# An antibody against a DUF5615 protein, one mutant at a time

Our starting design was an antibody Fv that sat with both its heavy and light chains against the target, a bacterial DUF5615 domain-containing protein. All the structures and binding outcomes here were computed, and none was measured at the bench.

The target sequence: MRILADENIDAQLVLELRNLGEDVVFIAELNPGIKDQEVFDIASVEKRILLTSDKDFGEIVFRQKKITEGVILLRLSGLSISNKISKLLTLIKDHKPEIPHSFSVVTKNNIRIRRR

The starting design: VH: QVQLVQSGAEVKKPGSSVKVSCKASGYTFTSYFIHWVRQAPGQGLEWMGEILPKLNVTDYNQRFKGRVTITADESTSTAYMELSSLRSEDTAVYYCARWLSRTQNGFAIWGQGTLVTVSS VL: DIVMTQTPLSLSVTPGQPASISCRSSQSPPPDVIYVELHWYLQKPGQSPQLLIYEEDNRFSGVPDRFSGSGSGTDFTLKISRVEAEDVGVYYCMQETNLSYTFGQGTKLEIK

The two are predicted to dock like this:
């Protein structure tokens, strides 16, 4: 998958995704604090799925069709980095065909996916 | 420090409207939802609605049947909740509240509350 | 509508003893609900509510470690390992979803 990771994503999650062969652009490596419109432009031009921990940004982006490739929202506060990695990798292993053009939410206890 | 400061207590007649203000300070006002929660005397808490000032995005608890309107003024960093067609059961303390952070939810910041009394 | 039910509605506890409050949703989340998170608040007499536990089990800054949260799905629990006099007030759970925010009816904690 082609992924755009928002600056609120742990750098080690990005590293593990790249180690699995996913094509990840990480906002914190490019320009921390870039404007929302620039995030939309990168996602649109490069056809990337947004990966974020910001609930309202993720939902607004998906609802307003700012990023049509899809959104992955992580709600994993308080988990160790190893547990966060495990939860994210479960999404990818078990649900990869469903992630494009969907709103996917990973919580401490479940995964929910809503197609556009 | 992040603060939410509300307008003072009000006494209203049935059928009128009330508009409660919530002035925010210590953070970027436009970047966070402001929520409204009320509490009738001796009762629990009830969520009324929310606004994101940056995008003017609102959502409301349908139990109020369109009687609630939430607005924001960016120039004064102030959110407003207007409740119309007041009834005696609308007598309550009205709170504004904000989340913990952009990535961690839960209402960590609360206004002091505004008592609205509806009586004939 | 989803209802959050707290049990018990009232607790009377001897200082130093444990307390436990349950919060349960009336039904499993419907299909258009894509996440469910639960928070706990304490409202001390004459005060605004204050956040205790956010997102099931995270203590808010400054909350003593005698408070803990647990649970998932439809069943959630707040525990106080040793109740102190300052813990008196009304405890509320709140379910947050992508569609709504729903409080439990409250649990009043008193000292025996």
């Amino acid at each position: 998958m082609r992924i755009l990771a928002d600056e609120n994503i742990d750098a080690q999650l990005v590293l593990e995704l790249r180690n699995l062969g996913e094509d990840v652009v990480f906002i914190a490596e490019l320009n921390p604090g870039i404007k929302d419109q620039e995030v939309f432009d990168i996602a649109s031009v490069e056809k990337r799925i947004l990966l974020t921990s910001d609930k309202d940004f993720g939902e607004i982006v998906f609802r307003q069709k700012k990023i049509t490739e899809g959104v992955i929202l992580l709600r994993l506060s308080g988990l160790s980095i190893s547990n966060k990695i495990s939860k994210l990798l479960t999404l990818i292993k078990d649900h990869k065909p469903e992630i494009p053009h969907s709103f996917s939410v990973v919580t401490k206890n479940n995964i929910r996916i809503r197609r556009r | 420090q992040v603060q939410l400061v509300q307008s003072g207590a009000e006494v209203k007649k049935p059928g009128s409207s009330v508009k409660v203000s919530c002035k925010a300070s210590g953070y970027t006002f436009t970047s966070y939802f402001i929520h409204w929660v009320r509490q009738a005397p001796g009762q629990g808490l009830e969520w009324m609605g929310e606004i994101l000032p940056k995008l003017n995005v609102t959502d409301y608890n349908q139990r109020f049947k369109g009687r609630v309107t939430i607005t924001a003024d960016e120039s004064t960093s102030t959110a407003y909740m207007e409740l119309s067609s007041l009834r005696s059961e609308d007598t309550a303390v009205y709170y504004c509240a904000r989340w913990l952070s952009r990535t961690q939810n839960g209402f960590a910041i609360w206004g002091q509350g505004t008592l609205v009394t509806v009586s004939s | 509508d989803i209802v959050m039910t707290q049990t018990p509605l009232s607790l009377s506890v001897t200082p130093g003893q444990p307390a436990s409050i349950s919060c349960r949703s009336s039904q499993s989340p419907p299909p258009d609900v894509i996440y469910v998170e639960l928070h706990w608040y304490l409202q001390k007499p004459g005060q605004s509510p204050q956040l205790l536990i956010y997102e099931e089990d995270n203590r808010f800054s400054g909350v003593p470690d005698r408070f803990s949260g647990s649970g998932s799905g439809t069943d959630f629990t707040l525990k106080i390992s040793r109740v102190e006099a300052e813990d008196v007030g009304v405890y509320y759970c709140m379910q947050e979803t992508n569609l709504s925010y729903t409080f439990g009816q409250g649990t009043k904690l008193e000292i025996k």

Numbering runs sequentially along each chain. I'll call antibody residues heavy or light, and all others belong to the target.

The heavy chain covered an acidic stretch, with heavy R102 paired to D54. On the light side, CDR-L1 rested on the strand residues F103 and V105, while acidic side chains met K55, R75 and K108. This design was our first lead.

## Heavy T58I, heavy T103L and light D57S

Heavy T58 had no stable contact. Heavy T103, in CDR-H3, lay against N8 and S53 and made a backbone hydrogen bond with R75, and light D57 paired with K108.

With all three replaced, predicted binding was weaker. The mutant could not be placed reliably on the target, so its contacts offered no explanation.

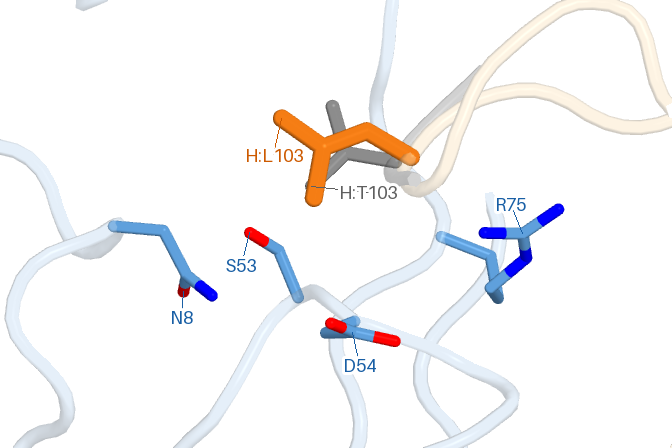
Heavy T103L is shown near target N8, S53, D54 and R75, with the old side chain gray, the new one orange and the target residues blue. Throughout, dashed lines are the polar contacts of just the one model drawn; some don't hold up in repeat predictions, and the text doesn't count them.

## Heavy N105S, light I34L and light E37D

Heavy N105 only grazed K55 and R75. In CDR-L1, light I34 rested on F103, V105 and R114, and light E37 formed a salt bridge with R75.

Predicted affinity was essentially unchanged, and the start remained the current lead. The serine hydrogen-bonded to R75, the leucine reached F62 and the aspartate kept the salt bridge. However, heavy T103 and light E55 each lost a hydrogen bond, so gains and losses may have cancelled.

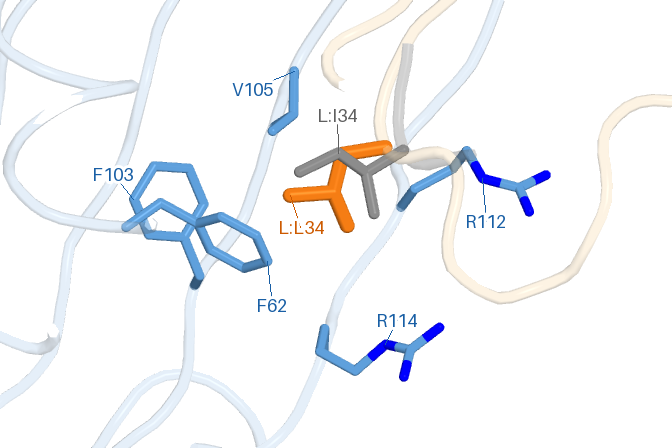
Light I34L is shown with target F62, F103, V105, R112 and R114.

## Light I34L

Here the isoleucine lying on F103, V105 and R114 was replaced alone.

Predicted affinity increased, and this mutant became the current lead. Leucine kept those neighbours and added R112, perhaps because branching farther from the backbone fitted the strand surface better. By inference, one or both of its earlier companions had offset the benefit.

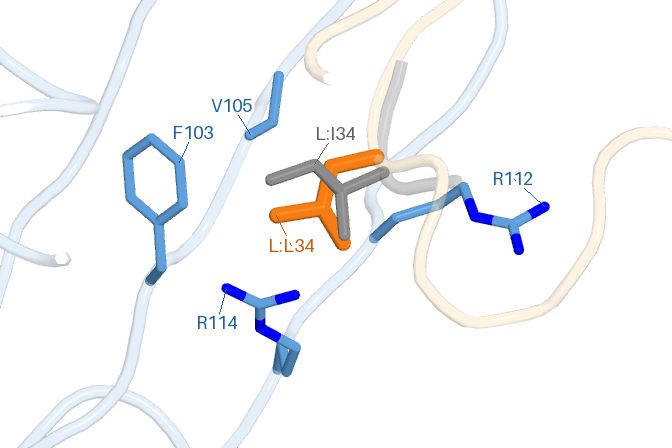
Light I34L appears beside target F103, V105, R112 and R114.

## Heavy L52I

The opposite swap came in CDR-H2, where heavy L52 had no lasting contact with the target.

This mutant was a poorer predicted binder and was dropped. Isoleucine reached the helix residue I60, as did heavy L55, but heavy F33 and heavy V57 lost it. The new branch may have disturbed how its neighbours packed.

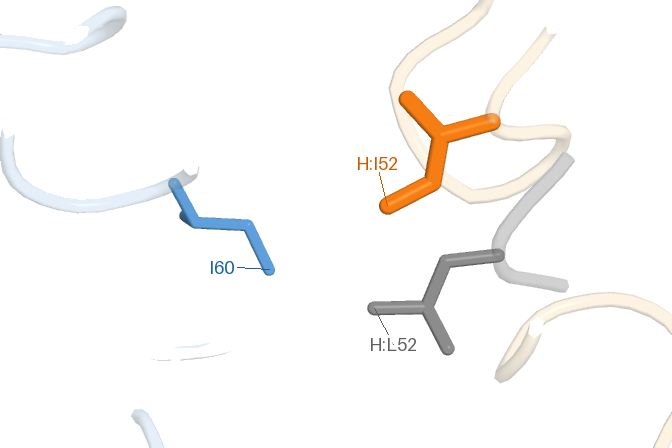
Heavy L52I is drawn next to target I60.

## Heavy L52N, heavy L55F and light E96Q

Heavy L52 was replaced again, along with heavy L55, which brushed D36 and I60, and light E96, which paired with K55 from CDR-L3.

Predicted binding was stronger, and all three replacements were carried forward. Both the asparagine and the phenylalanine met I60, while the glutamine stayed against K55 without a salt bridge. Elsewhere, heavy R102 gained a salt bridge to D36 and light Y35 a hydrogen bond to E59. A larger ring plausibly suited the helical surface, but no single replacement could be credited.

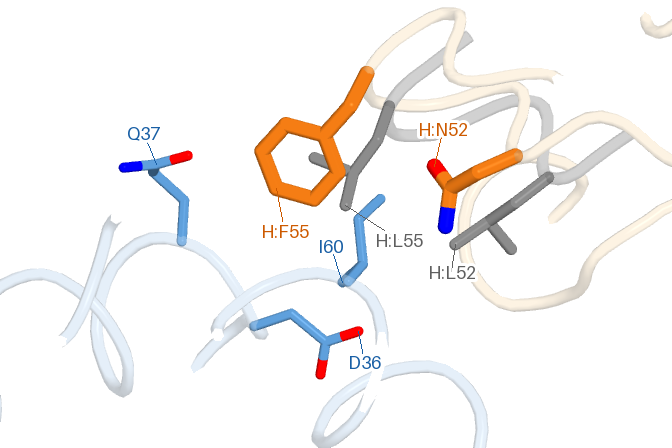
Heavy L55F and heavy L52N are shown with target D36, Q37 and I60.

## Heavy N52V, heavy V57F and light D32Y

In the current lead, heavy N52 touched I60, heavy V57 touched I60 and Q64, and light D32 skimmed R114.

Together these replacements were expected to reduce affinity, and none was kept. The new valine still met I60, but the phenylalanine lay against R63 instead of I60 and Q64, and the tyrosine hardly engaged R114. The added bulk apparently found little useful surface.

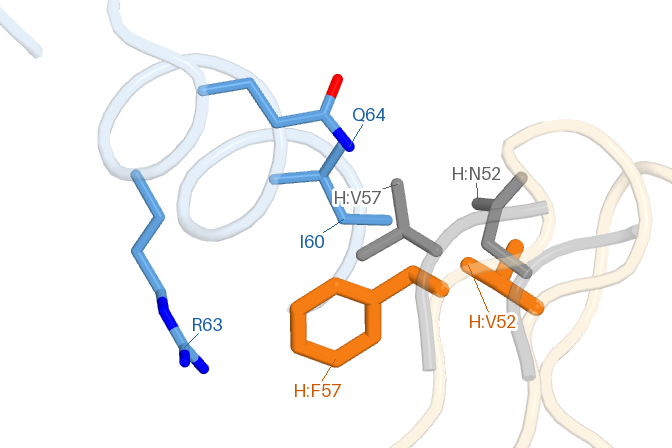
Heavy V57F and heavy N52V appear with target I60, R63 and Q64.

## Heavy N52L, heavy N105S and light Q96E

This mutant returned heavy N52, which lay on I60, and light Q96, which lay on K55, to their starting identities. It also replaced heavy N105, at the fringe of K55 and R75.

Predicted affinity was lower, so the current lead stood. Leucine kept I60, serine hydrogen-bonded to R75 and glutamate bridged to K55 and R75, although light E55 lost its bond to S77. The contacts did not readily explain the decline, but salt bridges do not always repay the cost of stripping water from a charge.

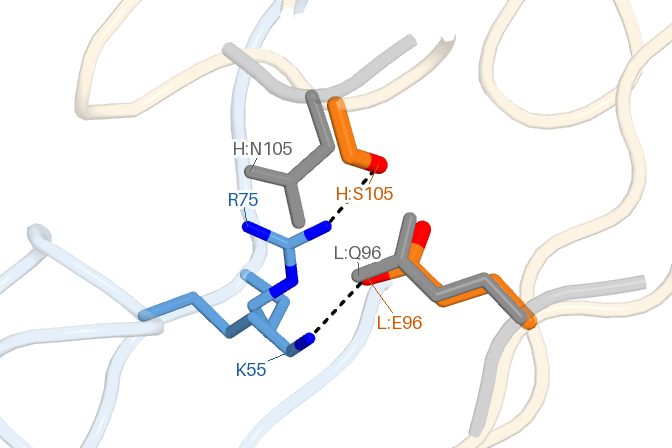
Light Q96E and heavy N105S are drawn with target K55 and R75.

## Light Y101E

Light Y101, in CDR-L3, hydrogen-bonded to K55.

With glutamate there, predicted binding stayed about the same, and the replacement was not kept. The new side chain found no steady partner despite the nearby lysine, suggesting that the tyrosine's hydrogen bond contributed little.

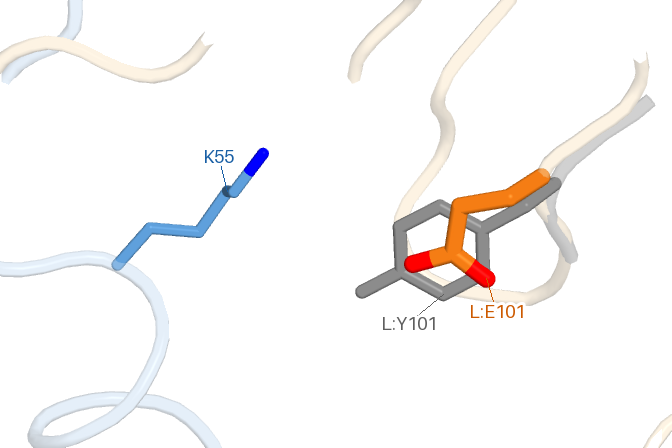
Light Y101E is shown beside target K55.

## Heavy K54S

Heavy K54, in CDR-H2, had paired with D36 at the start, but made no persistent contact in the current lead.

Serine gave a better predicted binder, which became the current lead. It made no steady contact either, yet neighbouring heavy F55 gained D36 and Q37, and heavy F33 regained I60. Removing a long, unpaired side chain may have let the loop settle.

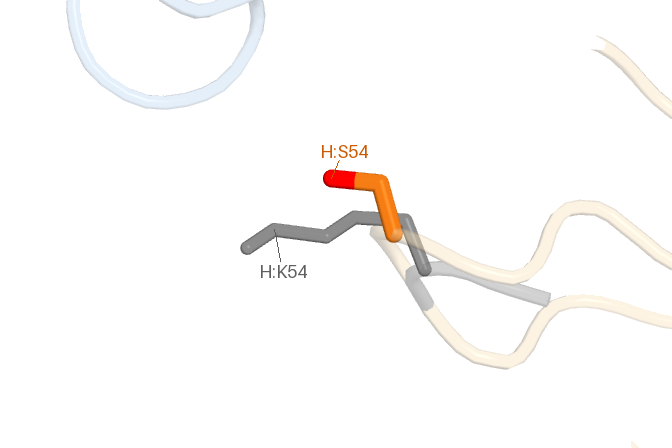
Heavy K54S is shown with no target residue close enough to be drawn.

## Heavy R102N

From CDR-H3, heavy R102 lay against D54 and formed salt bridges with both D36 and D54.

Predicted affinity decreased sharply, and the arginine stayed. Asparagine made only glancing contact with D54 and K55. It probably lacked both the reach and the positive charge that these aspartates favored.

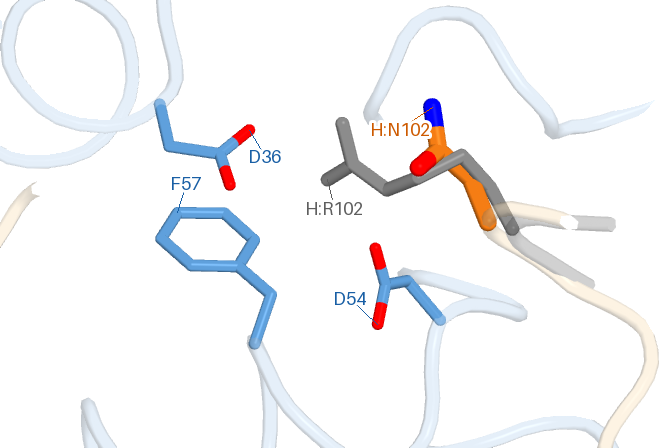
Heavy R102N appears with target D36, D54 and F57.

## Light L34K

Light L34 covered F103, V105, R112 and R114 on the target's strands.

The lysine mutant was a far poorer predicted binder and was set aside. It kept much of that packing and paired with E59, but light Y35 lost its bond to E59, and heavy N52 and heavy F55 came off I60. A positive charge was probably costly on a hydrophobic patch flanked by arginines.

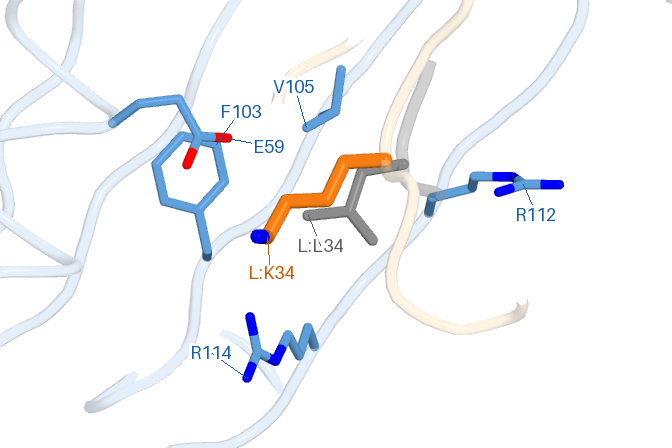
Light L34K is drawn among target E59, F103, V105, R112 and R114.

## Heavy F55V and light D57E

Heavy F55 spread across target D36, Q37, F57 and I60, while light D57, in CDR-L2, paired with K108.

Predicted binding was weaker, leaving the current lead in place. Glutamate preserved the salt bridge, whereas valine touched D36, Q37 and F40 but missed target F57 and I60. Losing the ring seemed the likelier cause, though the two replacements were not separated.

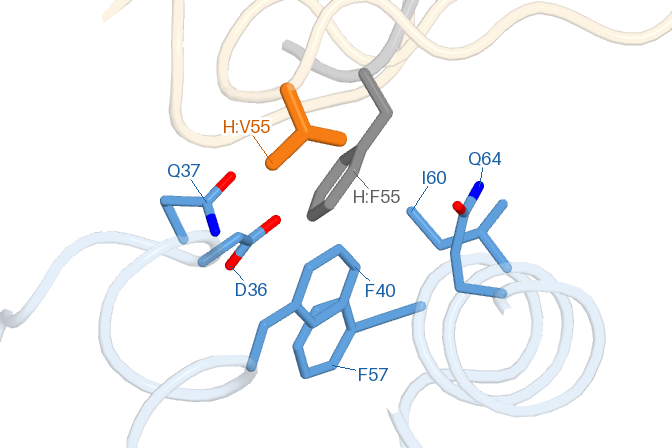
Heavy F55V is shown with target D36, Q37, F40, F57, I60 and Q64.

## Light Y35N

In CDR-L1, light Y35 lay against K55, L73 and V105 and hydrogen-bonded to E59.

Asparagine was expected to reduce affinity and was not adopted. It retained only V105, and heavy N105 lost a hydrogen bond to R75. The shorter side chain presumably could not span from strand to helix.

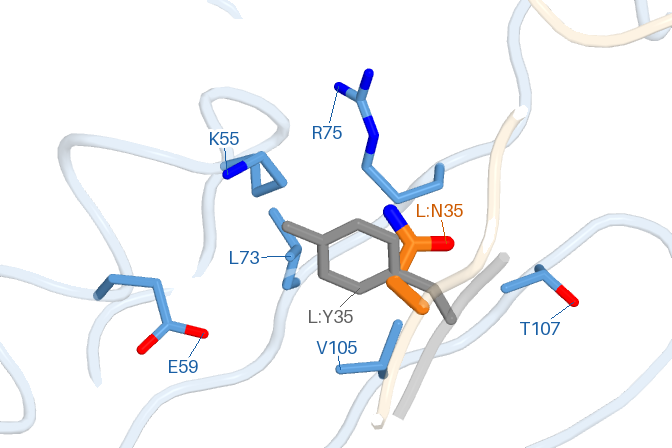
Light Y35N appears with target K55, E59, L73, R75, V105 and T107.

## Light Y35R

The same tyrosine, with its packing on K55, L73 and V105 and its bond to E59, was then replaced by arginine.

Predicted affinity was much lower, so tyrosine remained. Arginine touched K55 and V105 and formed a salt bridge with E59, but it brought positive charge close to K55 and R75. That repulsion likely outweighed the new pairing.

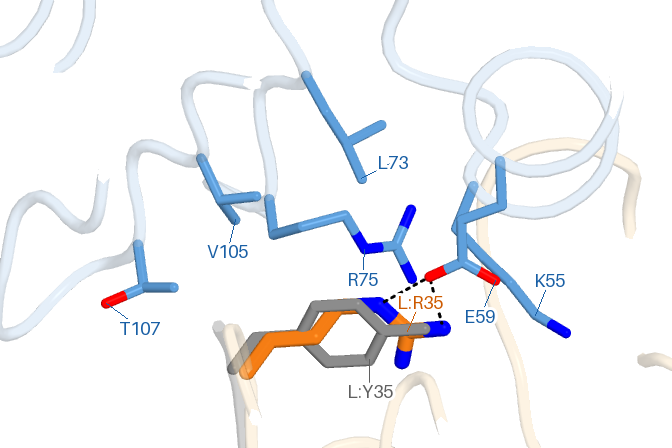
Light Y35R is drawn with target K55, E59, L73, R75, V105 and T107.

## Heavy F33L and light D57G

Heavy F33, in CDR-H1, rested on D56 and I60, and light D57 still paired with K108.

This pair was expected to enhance affinity, and both replacements entered the current lead. Leucine kept D56, and heavy V57 moved onto I60 as heavy N52 left it. Glycine gave up the salt bridge, which may have been dispensable because light E56 also paired with K108. The contacts did not clearly account for the gain.

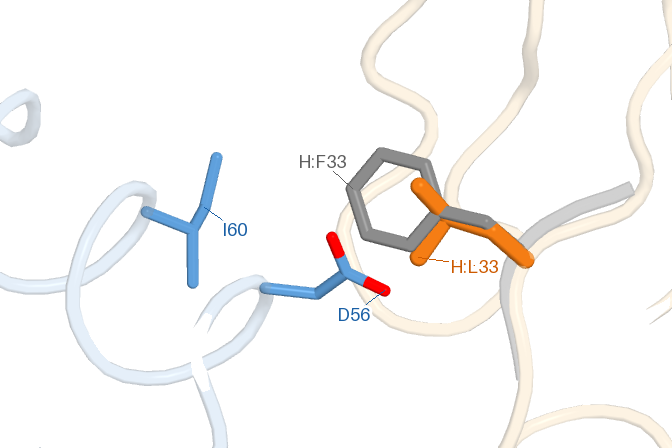
Heavy F33L is shown beside target D56 and I60.

## Light P30S, light D32N and light E37D

All three replacements fell in CDR-L1. Light P30 had no regular contact, light D32 just reached R114, and light E37 paired with R75.

Predicted affinity decreased, and the current lead was retained. Serine and asparagine only brushed R112 and R114, respectively. Aspartate kept the salt bridge, but heavy T103 lost its backbone hydrogen bond with R75, as in the earlier mutant carrying light E37D. The shorter acid may have shifted R75, although it was never tested alone.

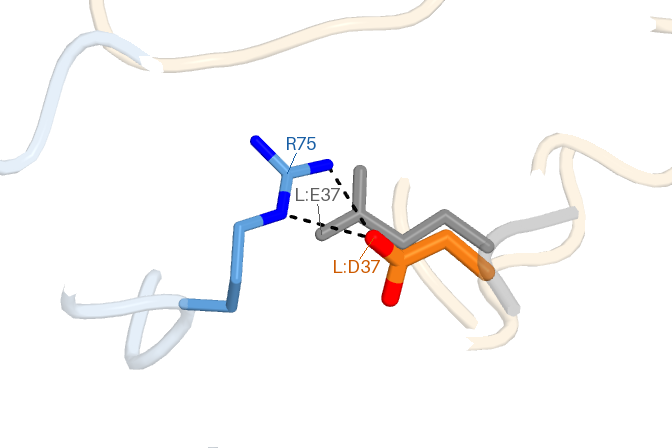
Light E37D appears next to target R75.

## The best design and what the predictions favored

The best design overall carried heavy F33L, L52N, K54S and L55F, together with light I34L, D57G and E96Q. Its predicted binding was far stronger than that of the start.

Its sequence: VH: QVQLVQSGAEVKKPGSSVKVSCKASGYTFTSYLIHWVRQAPGQGLEWMGEINPSFNVTDYNQRFKGRVTITADESTSTAYMELSSLRSEDTAVYYCARWLSRTQNGFAIWGQGTLVTVSS VL: DIVMTQTPLSLSVTPGQPASISCRSSQSPPPDVLYVELHWYLQKPGQSPQLLIYEEGNRFSGVPDRFSGSGSGTDFTLKISRVEAEDVGVYYCMQQTNLSYTFGQGTKLEIK

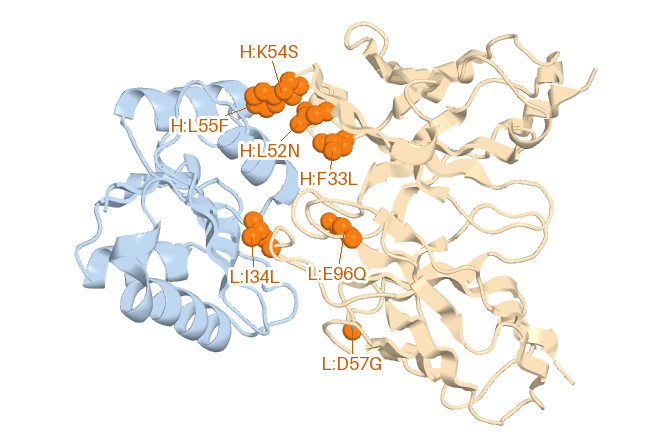
The whole final complex is shown with the target pale blue, the binder pale orange and the side chains that differ from the start as orange spheres.

So what did this target want? The clearest evidence came from single replacements. The predictions favored a long, positive arginine at heavy 102, facing D36 and D54. They favored leucine at light 34, on the hydrophobic patch around F103 and V105, and tyrosine at light 35, where an uncharged ring could pack against K55 while bonding to E59. At heavy 54, a small serine did better than an unpaired lysine.

Less directly, they favored an aromatic ring at heavy 55, over target F57 and I60, and keeping glutamate at light 37, opposite R75. The acidic light E55 and light E56 also held R75 and K108 in the modelled interface, though neither was varied.

The predictions argued against shortening heavy R102 or light Y35, against isoleucine at heavy 52, and strongly against positive charge at light 34 or 35. At both of those light positions, a new salt bridge came with much weaker predicted binding, so a side chain apparently had to suit all its neighbours as well as its charge partner.